User: The target is the penicillinase repressor from Pseudonocardiaceae.

Target sequence: MRGDLETKILEVLWSTERPLYVRDVLLRINEQRDMPLAYTTVLTVLKRLTDKGAAIRKRTGRSFVYSPAAEDEAALAVRGVLHQHGEAAVMHFVKQASADPRLREELRLTANIS

Starting nanobody, numbered sequentially: QVQLVETGGGLVQAGGSLRLSCATSGFLSSAYRMGWYRQAPGKERELVASITNEFGIDYADSVKGRFTISRDNAKNTISLEMNSLKPDDTAVYYCNIERRRTGEILNWGQGTQVTVSS

Predicted structure:
């Protein structure tokens, strides 16, 4: 599971449609904090998110910008489970979703559309 | 198609407060931006407040400091707490939902009337 700060920084990345510099993330996250985080703390978390595949880093000149690797938290969670467990995760997901009538209907509709 | 239902409108005296709620039929996430808009008679619909998450909140200048938007993903709702209401706030209030990345509007609610009397 992601730490609290990782979750907050991902939410900052999701708060906008554009990739962000470390400074942009720093400004946004510190607006909500009495005790501001250091630039290096935010940079370290963004690097960890990138290493885990939760963020995408792109070079822009001498700097990097960051964007989320998936459209939301659910998409990231599914990516992680599929990466770690592959086909077994798919089987268990379908079984558990099928046991809930609301989720079963959503699964049926999603499978038919694709 | 995501369905949106507004509640909480009504008649209130100037200086009073109201809380609007908008329930969605789908799961909310950071992929979506939701907002409150209002339309007074003879005027264009205007943005009042929008929210993606706690870091992505915007307000119209005319309501800043008086209105608070919030989002509860567990309950699939957004709310607008309106304080210090003025007669100029009288309008039909609509909620909407749009895809954050593209700005595509997925749906609007039916609207709820807010009337602020002197």
């Amino acid at each position: 599971m992601r730490g609290d700060l990782e979750t907050k920084i991902l939410e900052v990345l999701w708060s906008t449609e554009r990739p962000l510099y470390v400074r942009d993330v720093l400004l946004r996250i510190n607006e909500q904090r009495d005790m501001p985080l250091a630039y290096t703390t935010v940079l370290t978390v963004l690097k960890r998110l990138t290493d885990k595949g939760a963020a995408i880093r792109k070079r822009t000149g001498r700097s990097f910008v960051y964007s989320p690797a998936a459209e939301d938290e659910a998409a990231l969670a599914v990516r992680g489970v599929l990466h770690q467990h592959g086909e077994a995760a798919v089987m268990h997901f379908v079984k558990q979703a099928s046991a809930d009538p609301r989720l079963r209907e959503e699964l049926r509709l999603t499978a038919n559309i694709s | 198609q995501v369905q949106l239902v507004e509640t909480g409108g009504g008649l209130v005296q100037a200086g009073g407060s109201l809380r609007l709620s908008c329930a969605t039929s789908g799961f909310l996430s950071s992929a979506y931006r939701m907002g409150w808009y209002r339309q007074a008679p003879g005027k264009e619909r205007e943005l009042v407040a929008s929210i993606t998450n706690e870091f992505g909140i915007d307000y119209a200048d005319s309501v800043k400091g008086r209105f608070t938007i919030s989002r509860d993903n567990a309950k699939n709702t957004i709310s607008l707490e309106m304080n210090s209401l003025k007669p100029d706030d009288t309008a039909v209030y609509y909620c909407n939902i749009e895809r954050r990345r593209t700005g595509e509007i997925l749906n609007w609610g039916q609207g709820t009337q807010v009337t602020v009397s002197s």

Advisor: All structures and effects on binding here are computed predictions, not laboratory measurements.

User: What does S29F+R33Y+N53T+E54L do to the nanobody?

Advisor: In CDR1, S29 hydrogen-bonds to target D72 and R33 forms a salt bridge with target E17. In CDR2, N53 bonds to the backbone of target E11, and E54 pairs with target K8. The variant ranks far lower, with no reliable binding pose. Disturbing four polar contacts at once is the likely cause, though their individual costs are unknown.

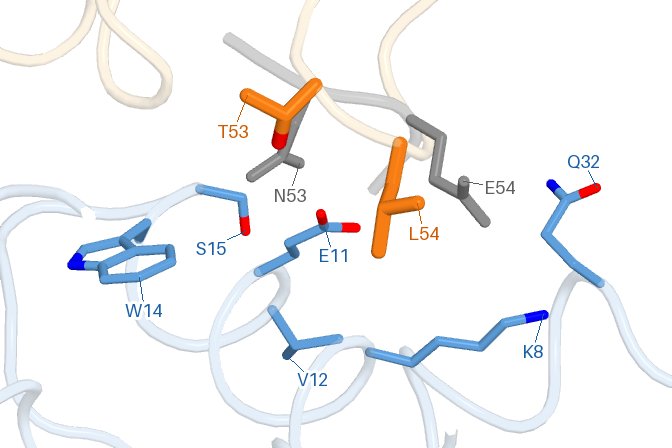
E54L and N53T near target K8, E11 and S15, with old side chains gray, new ones orange and target residues blue. Here and below, any dashes link polar atoms that lie close in one sampled model; the text follows the consensus of the predictions, so the two can differ.

User: And F55Y alone?

Advisor: F55, in CDR2, lies against the target's helical residues K8, E11, V12, I29 and Q32. Predicted affinity is essentially unchanged, so the parent sequence stays. Tyrosine touches the same residues, suggesting that the ring does the work and the hydroxyl adds little.

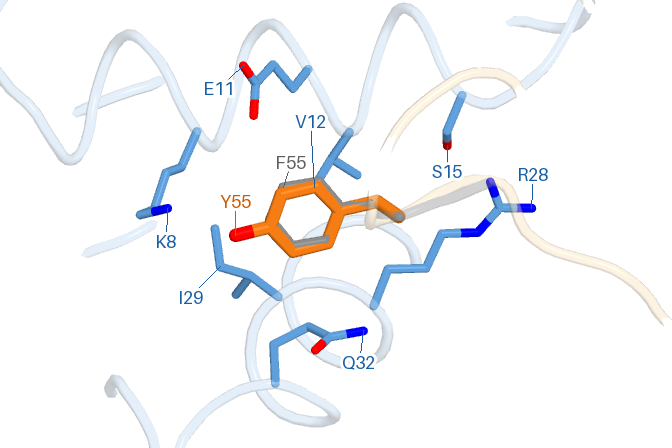
F55Y among target K8, E11, V12, I29 and Q32.

User: What about S30D?

Advisor: S30, in CDR1, rests on target W14. This variant is predicted to bind more tightly and becomes the parent sequence. Aspartate keeps that contact but sits near the like charge of target E11, so the contacts do not explain the gain.

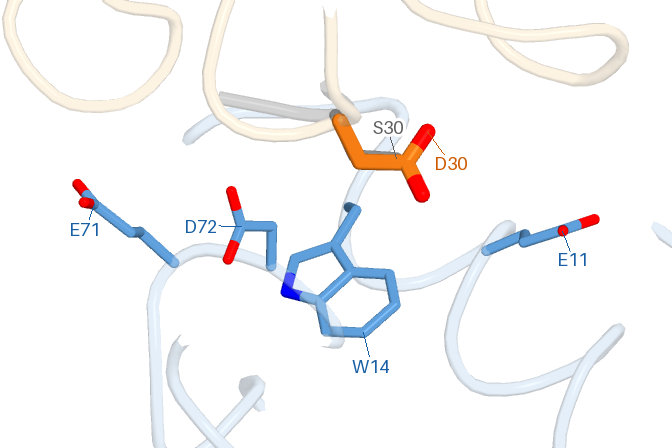
S30D beside target E11 and W14.

User: How does T52I+F55Y+E98T+R101N fare?

Advisor: T52 in CDR2 grazes target W14, and F55 covers the patch around target V12. In CDR3, E98 has no lasting contact and R101 brushes target E17. Predicted affinity increases, and all four changes carry forward.

I52 and the binder's N53 now pack against target S15, Y55 keeps its patch, T98 stays uninvolved, and N101 skims target E71. The binder's R99 gains a salt bridge with E71, while its R100 trades a backbone bond to target T16 for packing on E17. D30 is no longer close to target E11. Better packing and charge pairing may explain the gain, but no single change can be credited.

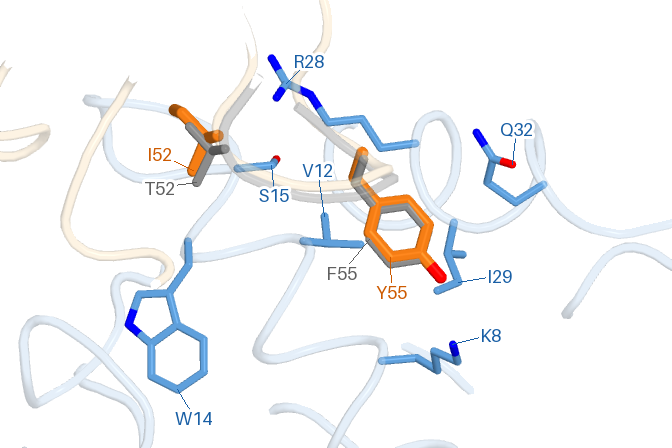
F55Y and T52I near target V12, W14, S15 and I29.

User: What happens with S29A+D30Q+Y55W+R100F?

Advisor: S29 bonds to target D72, D30 touches W14, and Y55 covers the V12 patch. R100, in CDR3, bonds to the backbone of target W14 and E71. The design ranks much lower and finds no convincing pose. Alanine and phenylalanine side chains cannot form those hydrogen bonds, which may contribute.

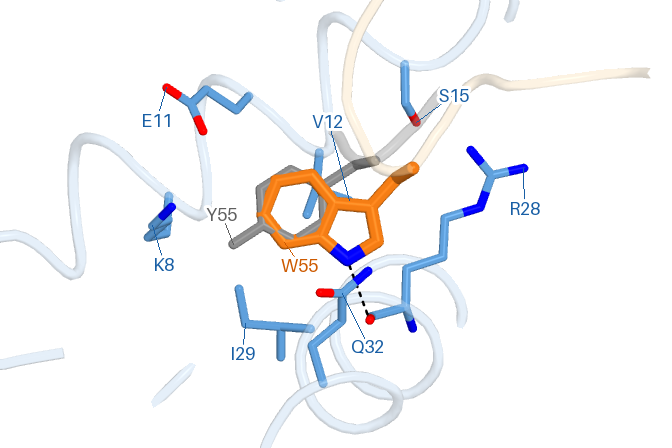
Y55W near target V12, R28, I29 and Q32.

User: And D30Y+I52L+Y55Q+R100V?

Advisor: The old residues meet the target at W14, S15, the V12 patch and the backbone around W14 and E71, respectively. Predicted affinity decreases sharply, and the pose is uncertain. Losing both the aromatic ring and arginine's reach plausibly weakens two parts of the interface together.

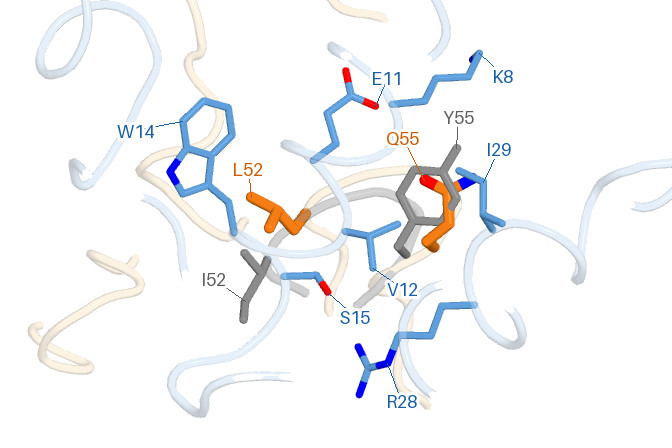
Y55Q and I52L near target V12, W14 and S15.

User: What does I52P do?

Advisor: I52 sits against target S15. With proline, the nanobody is predicted to bind far more weakly, without a dependable pose. Proline restricts the backbone and lacks an amide hydrogen, so it may distort the start of CDR2.

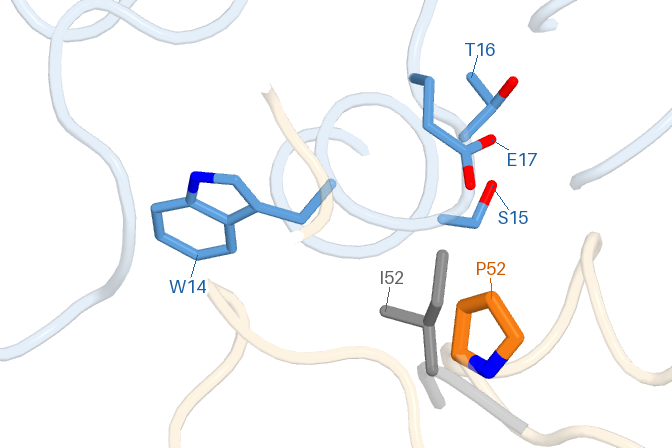
I52P overlaid on the parent's pose, near target W14 and S15.

User: How about I52Y+Y55R?

Advisor: I52 contacts target S15, and Y55 lies over V12 and I29. The pair ranks far lower, with no trustworthy pose. Tyrosine may crowd S15, or arginine may suit a partly hydrophobic patch flanked by target K8 and R28 poorly.

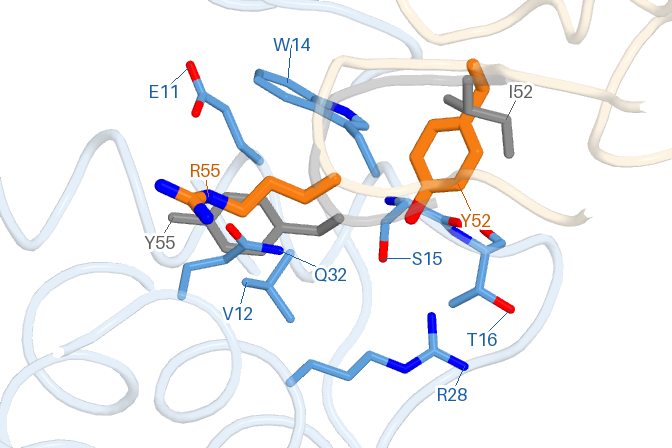
Y55R and I52Y overlaid on the parent's pose, near target V12, S15 and R28.

User: What comes of F27I+E54R?

Advisor: F27, in CDR1, has no steady contact. E54 pairs with target K8 but sits near the negative E11. Predicted affinity increases, making this the parent sequence.

R54 forms a salt bridge with E11 and a backbone hydrogen bond with target Q32, while I27 remains uninvolved. The binder's R100 loses its bond to target W14, and D30 is near E11 again. Turning repulsion into attraction at position 54 is the likeliest reason, although this round does not separate the two changes.

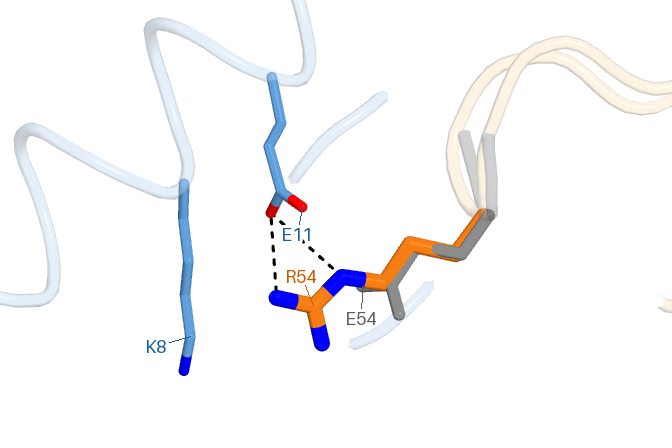
E54R beside target K8 and E11.

User: And going back with N101R?

Advisor: N101 only brushes target E17 and E71. The variant ranks about level, so N101 stays. Arginine does form a salt bridge with E71, but it may add little because the binder's R99 already pairs with that residue in the parent sequence.

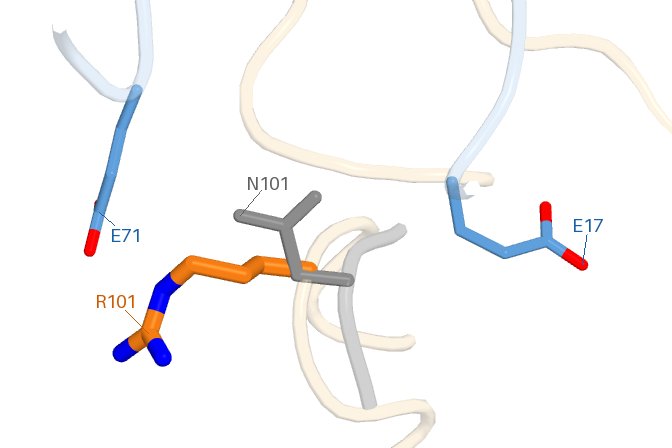
N101R near target E17 and E71.

User: What about D30N+N53G+Y55W+N101Q?

Advisor: D30 touches target W14, N53 bonds to the E11 backbone, Y55 covers the V12 patch, and N101 is peripheral. The result is predicted to bind much more weakly, with no settled pose. Glycine removes the side chain at 53 and tryptophan may be too bulky at 55, but neither is tested alone.

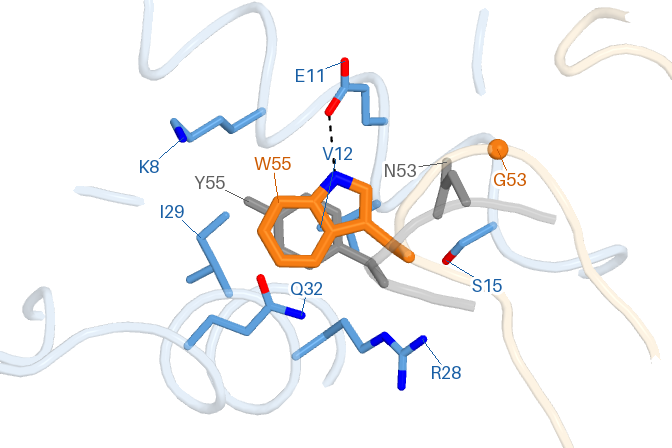
Y55W and N53G near target E11, V12, S15 and I29.

User: How does A31E+N53H do?

Advisor: A31, in CDR1, nestles against target E71 and D72, while N53 contacts E11 and S15. Predicted affinity decreases greatly, and no clear pose emerges. A glutamate beside two acidic residues would probably be repelled, and histidine may not reproduce asparagine's hydrogen bond.

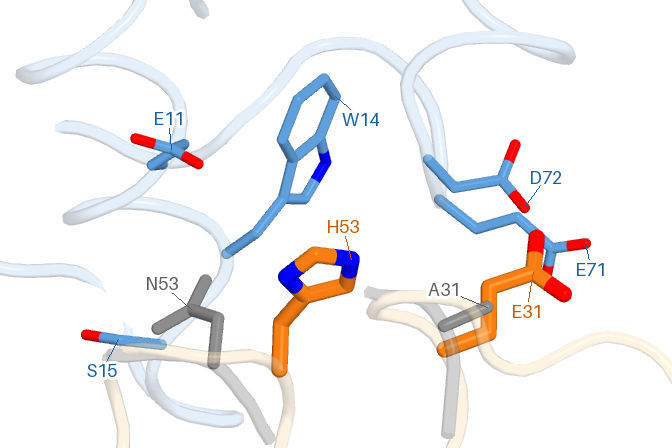
N53H and A31E overlaid on the parent's pose, near target E11, S15, E71 and D72.

User: And R54K+G56Y+R99K+N101Y?

Advisor: R54 and R99 pair with target E11 and E71. G56, in CDR2, skims target S15, and N101 grazes E17 and E71. This combination ranks far lower and has no reliable pose. The lysines preserve charge, so altered salt-bridge geometry or the bulk of the tyrosines may be responsible.

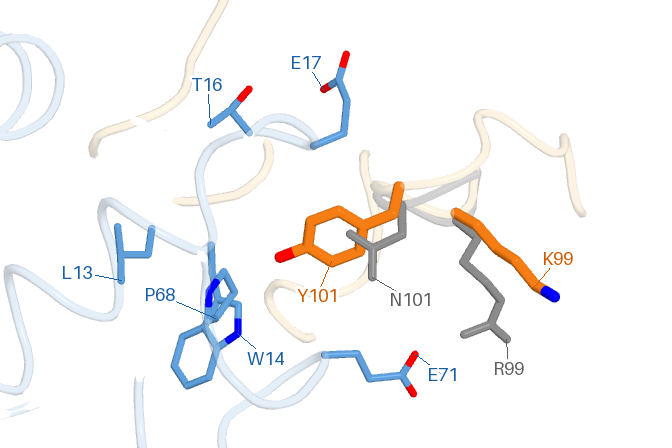
N101Y and R99K overlaid on the parent's pose, near target E17, P68 and E71.

User: What does D30I+N53S+R54Y+R100V give?

Advisor: D30 rests on target W14, N53 and R54 both engage E11, and R100 spans W14, T16, E17 and E71. Binding is predicted to be far weaker, with the pose unresolved. Removing two arginines from an acidic surface is a plausible cause.

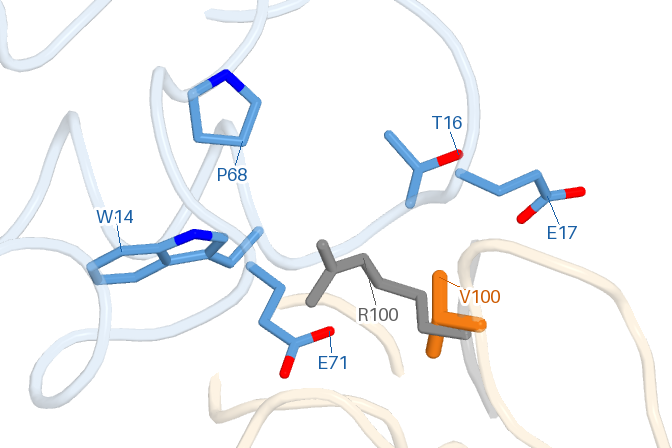
R100V overlaid on the parent's pose, near target W14, T16, E17 and E71.

User: What about D30S+A31S+R54E+Y55F?

Advisor: D30 touches target W14, A31 meets E71 and D72, R54 pairs with E11, and Y55 covers the V12 patch. The variant ranks lower, so the parent sequence stays.

S31 adds hydrogen bonds to D72 and the E71 backbone, and the binder's R100 regains its bond to W14. S30 and F55 pack much as before, while E54 pairs with target K8 instead of E11. Undoing the earlier changes at 30 and 54 probably outweighs the added bonds.

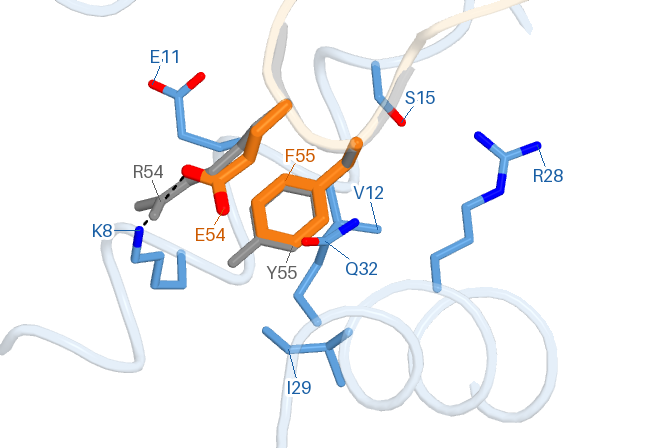
Y55F and R54E near target K8, E11, V12 and Q32.

User: And G56L?

Advisor: G56 makes only glancing contact with target S15. Predicted affinity decreases steeply, leaving no credible pose. There may be no room for leucine, or the CDR2 turn may need a backbone shape that glycine adopts most easily.

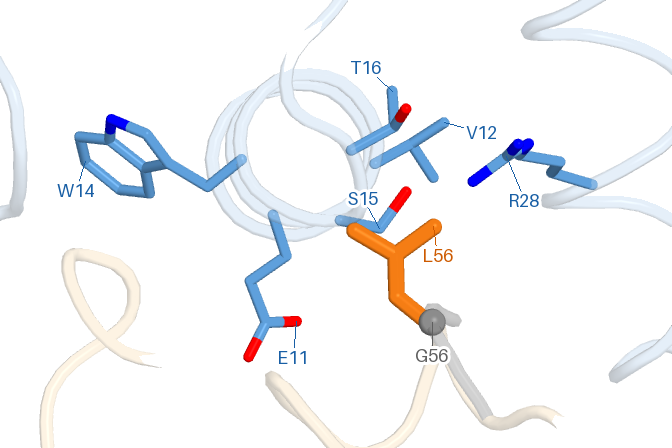
G56L overlaid on the parent's pose, near target V12, S15 and T16.

User: How does D30Y+Y55D fare?

Advisor: D30 touches target W14, and Y55 lies against E11, V12, R28, I29 and Q32. The pair ranks much lower, with no stable pose predicted. Aspartate would give up the ring's packing and bring negative charge near E11, though tyrosine at 30 may also contribute.

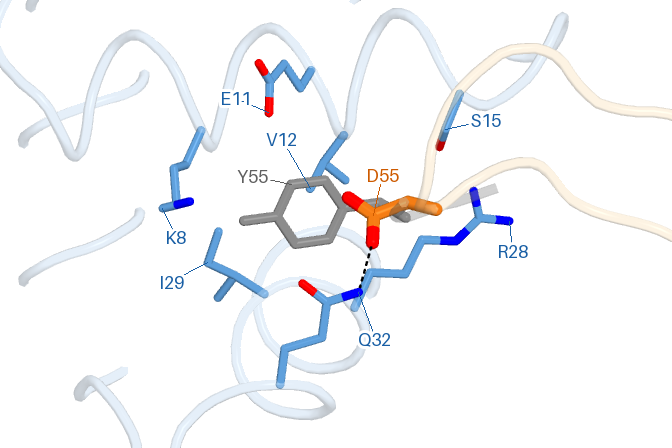
Y55D near target E11, V12, R28 and I29.

User: Which design ranks highest, and what does this target want?

Advisor: The best carries F27I+S30D+T52I+E54R+F55Y+E98T+R101N. It ranks far higher than the start and has a confidently predicted interface.

Its sequence: QVQLVETGGGLVQAGGSLRLSCATSGILSDAYRMGWYRQAPGKERELVASIINRYGIDYADSVKGRFTISRDNAKNTISLEMNSLKPDDTAVYYCNITRRNTGEILNWGQGTQVTVSS

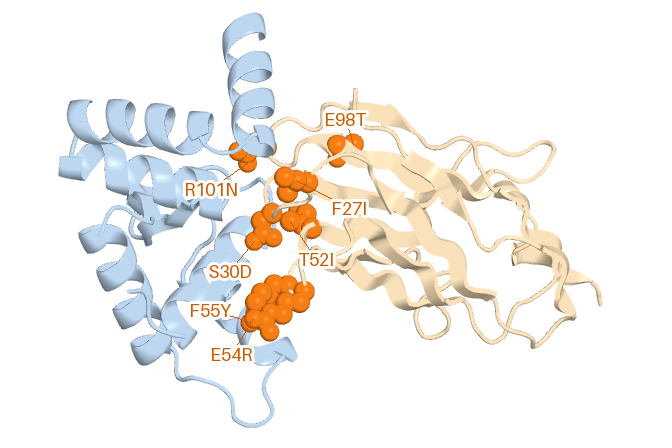
The whole final complex, with the target pale blue, the binder pale orange and side chains that differ from the start as orange spheres.

The predictions favor positive charge facing the target's acidic residues: binder R33 at E17, R54 at E11 and R99 at E71, with R100 lying across W14, T16 and E17. They favor phenylalanine or tyrosine at 55 over target V12 and I29, isoleucine at 52 against S15, N53 bonding to the E11 backbone, and glycine at 56. In CDR1, the best design keeps small residues at 29 and 31 against target D72, and aspartate at 30 beats serine for reasons the contacts leave unclear.

Avoid proline at 52 and leucine at 56, each heavily penalized alone. Acidic residues at 31, 54 or 55 and the loss of N53 or R100 also look unfavorable, though that evidence comes only from combined changes. An extra salt bridge from position 101 brings no predicted gain.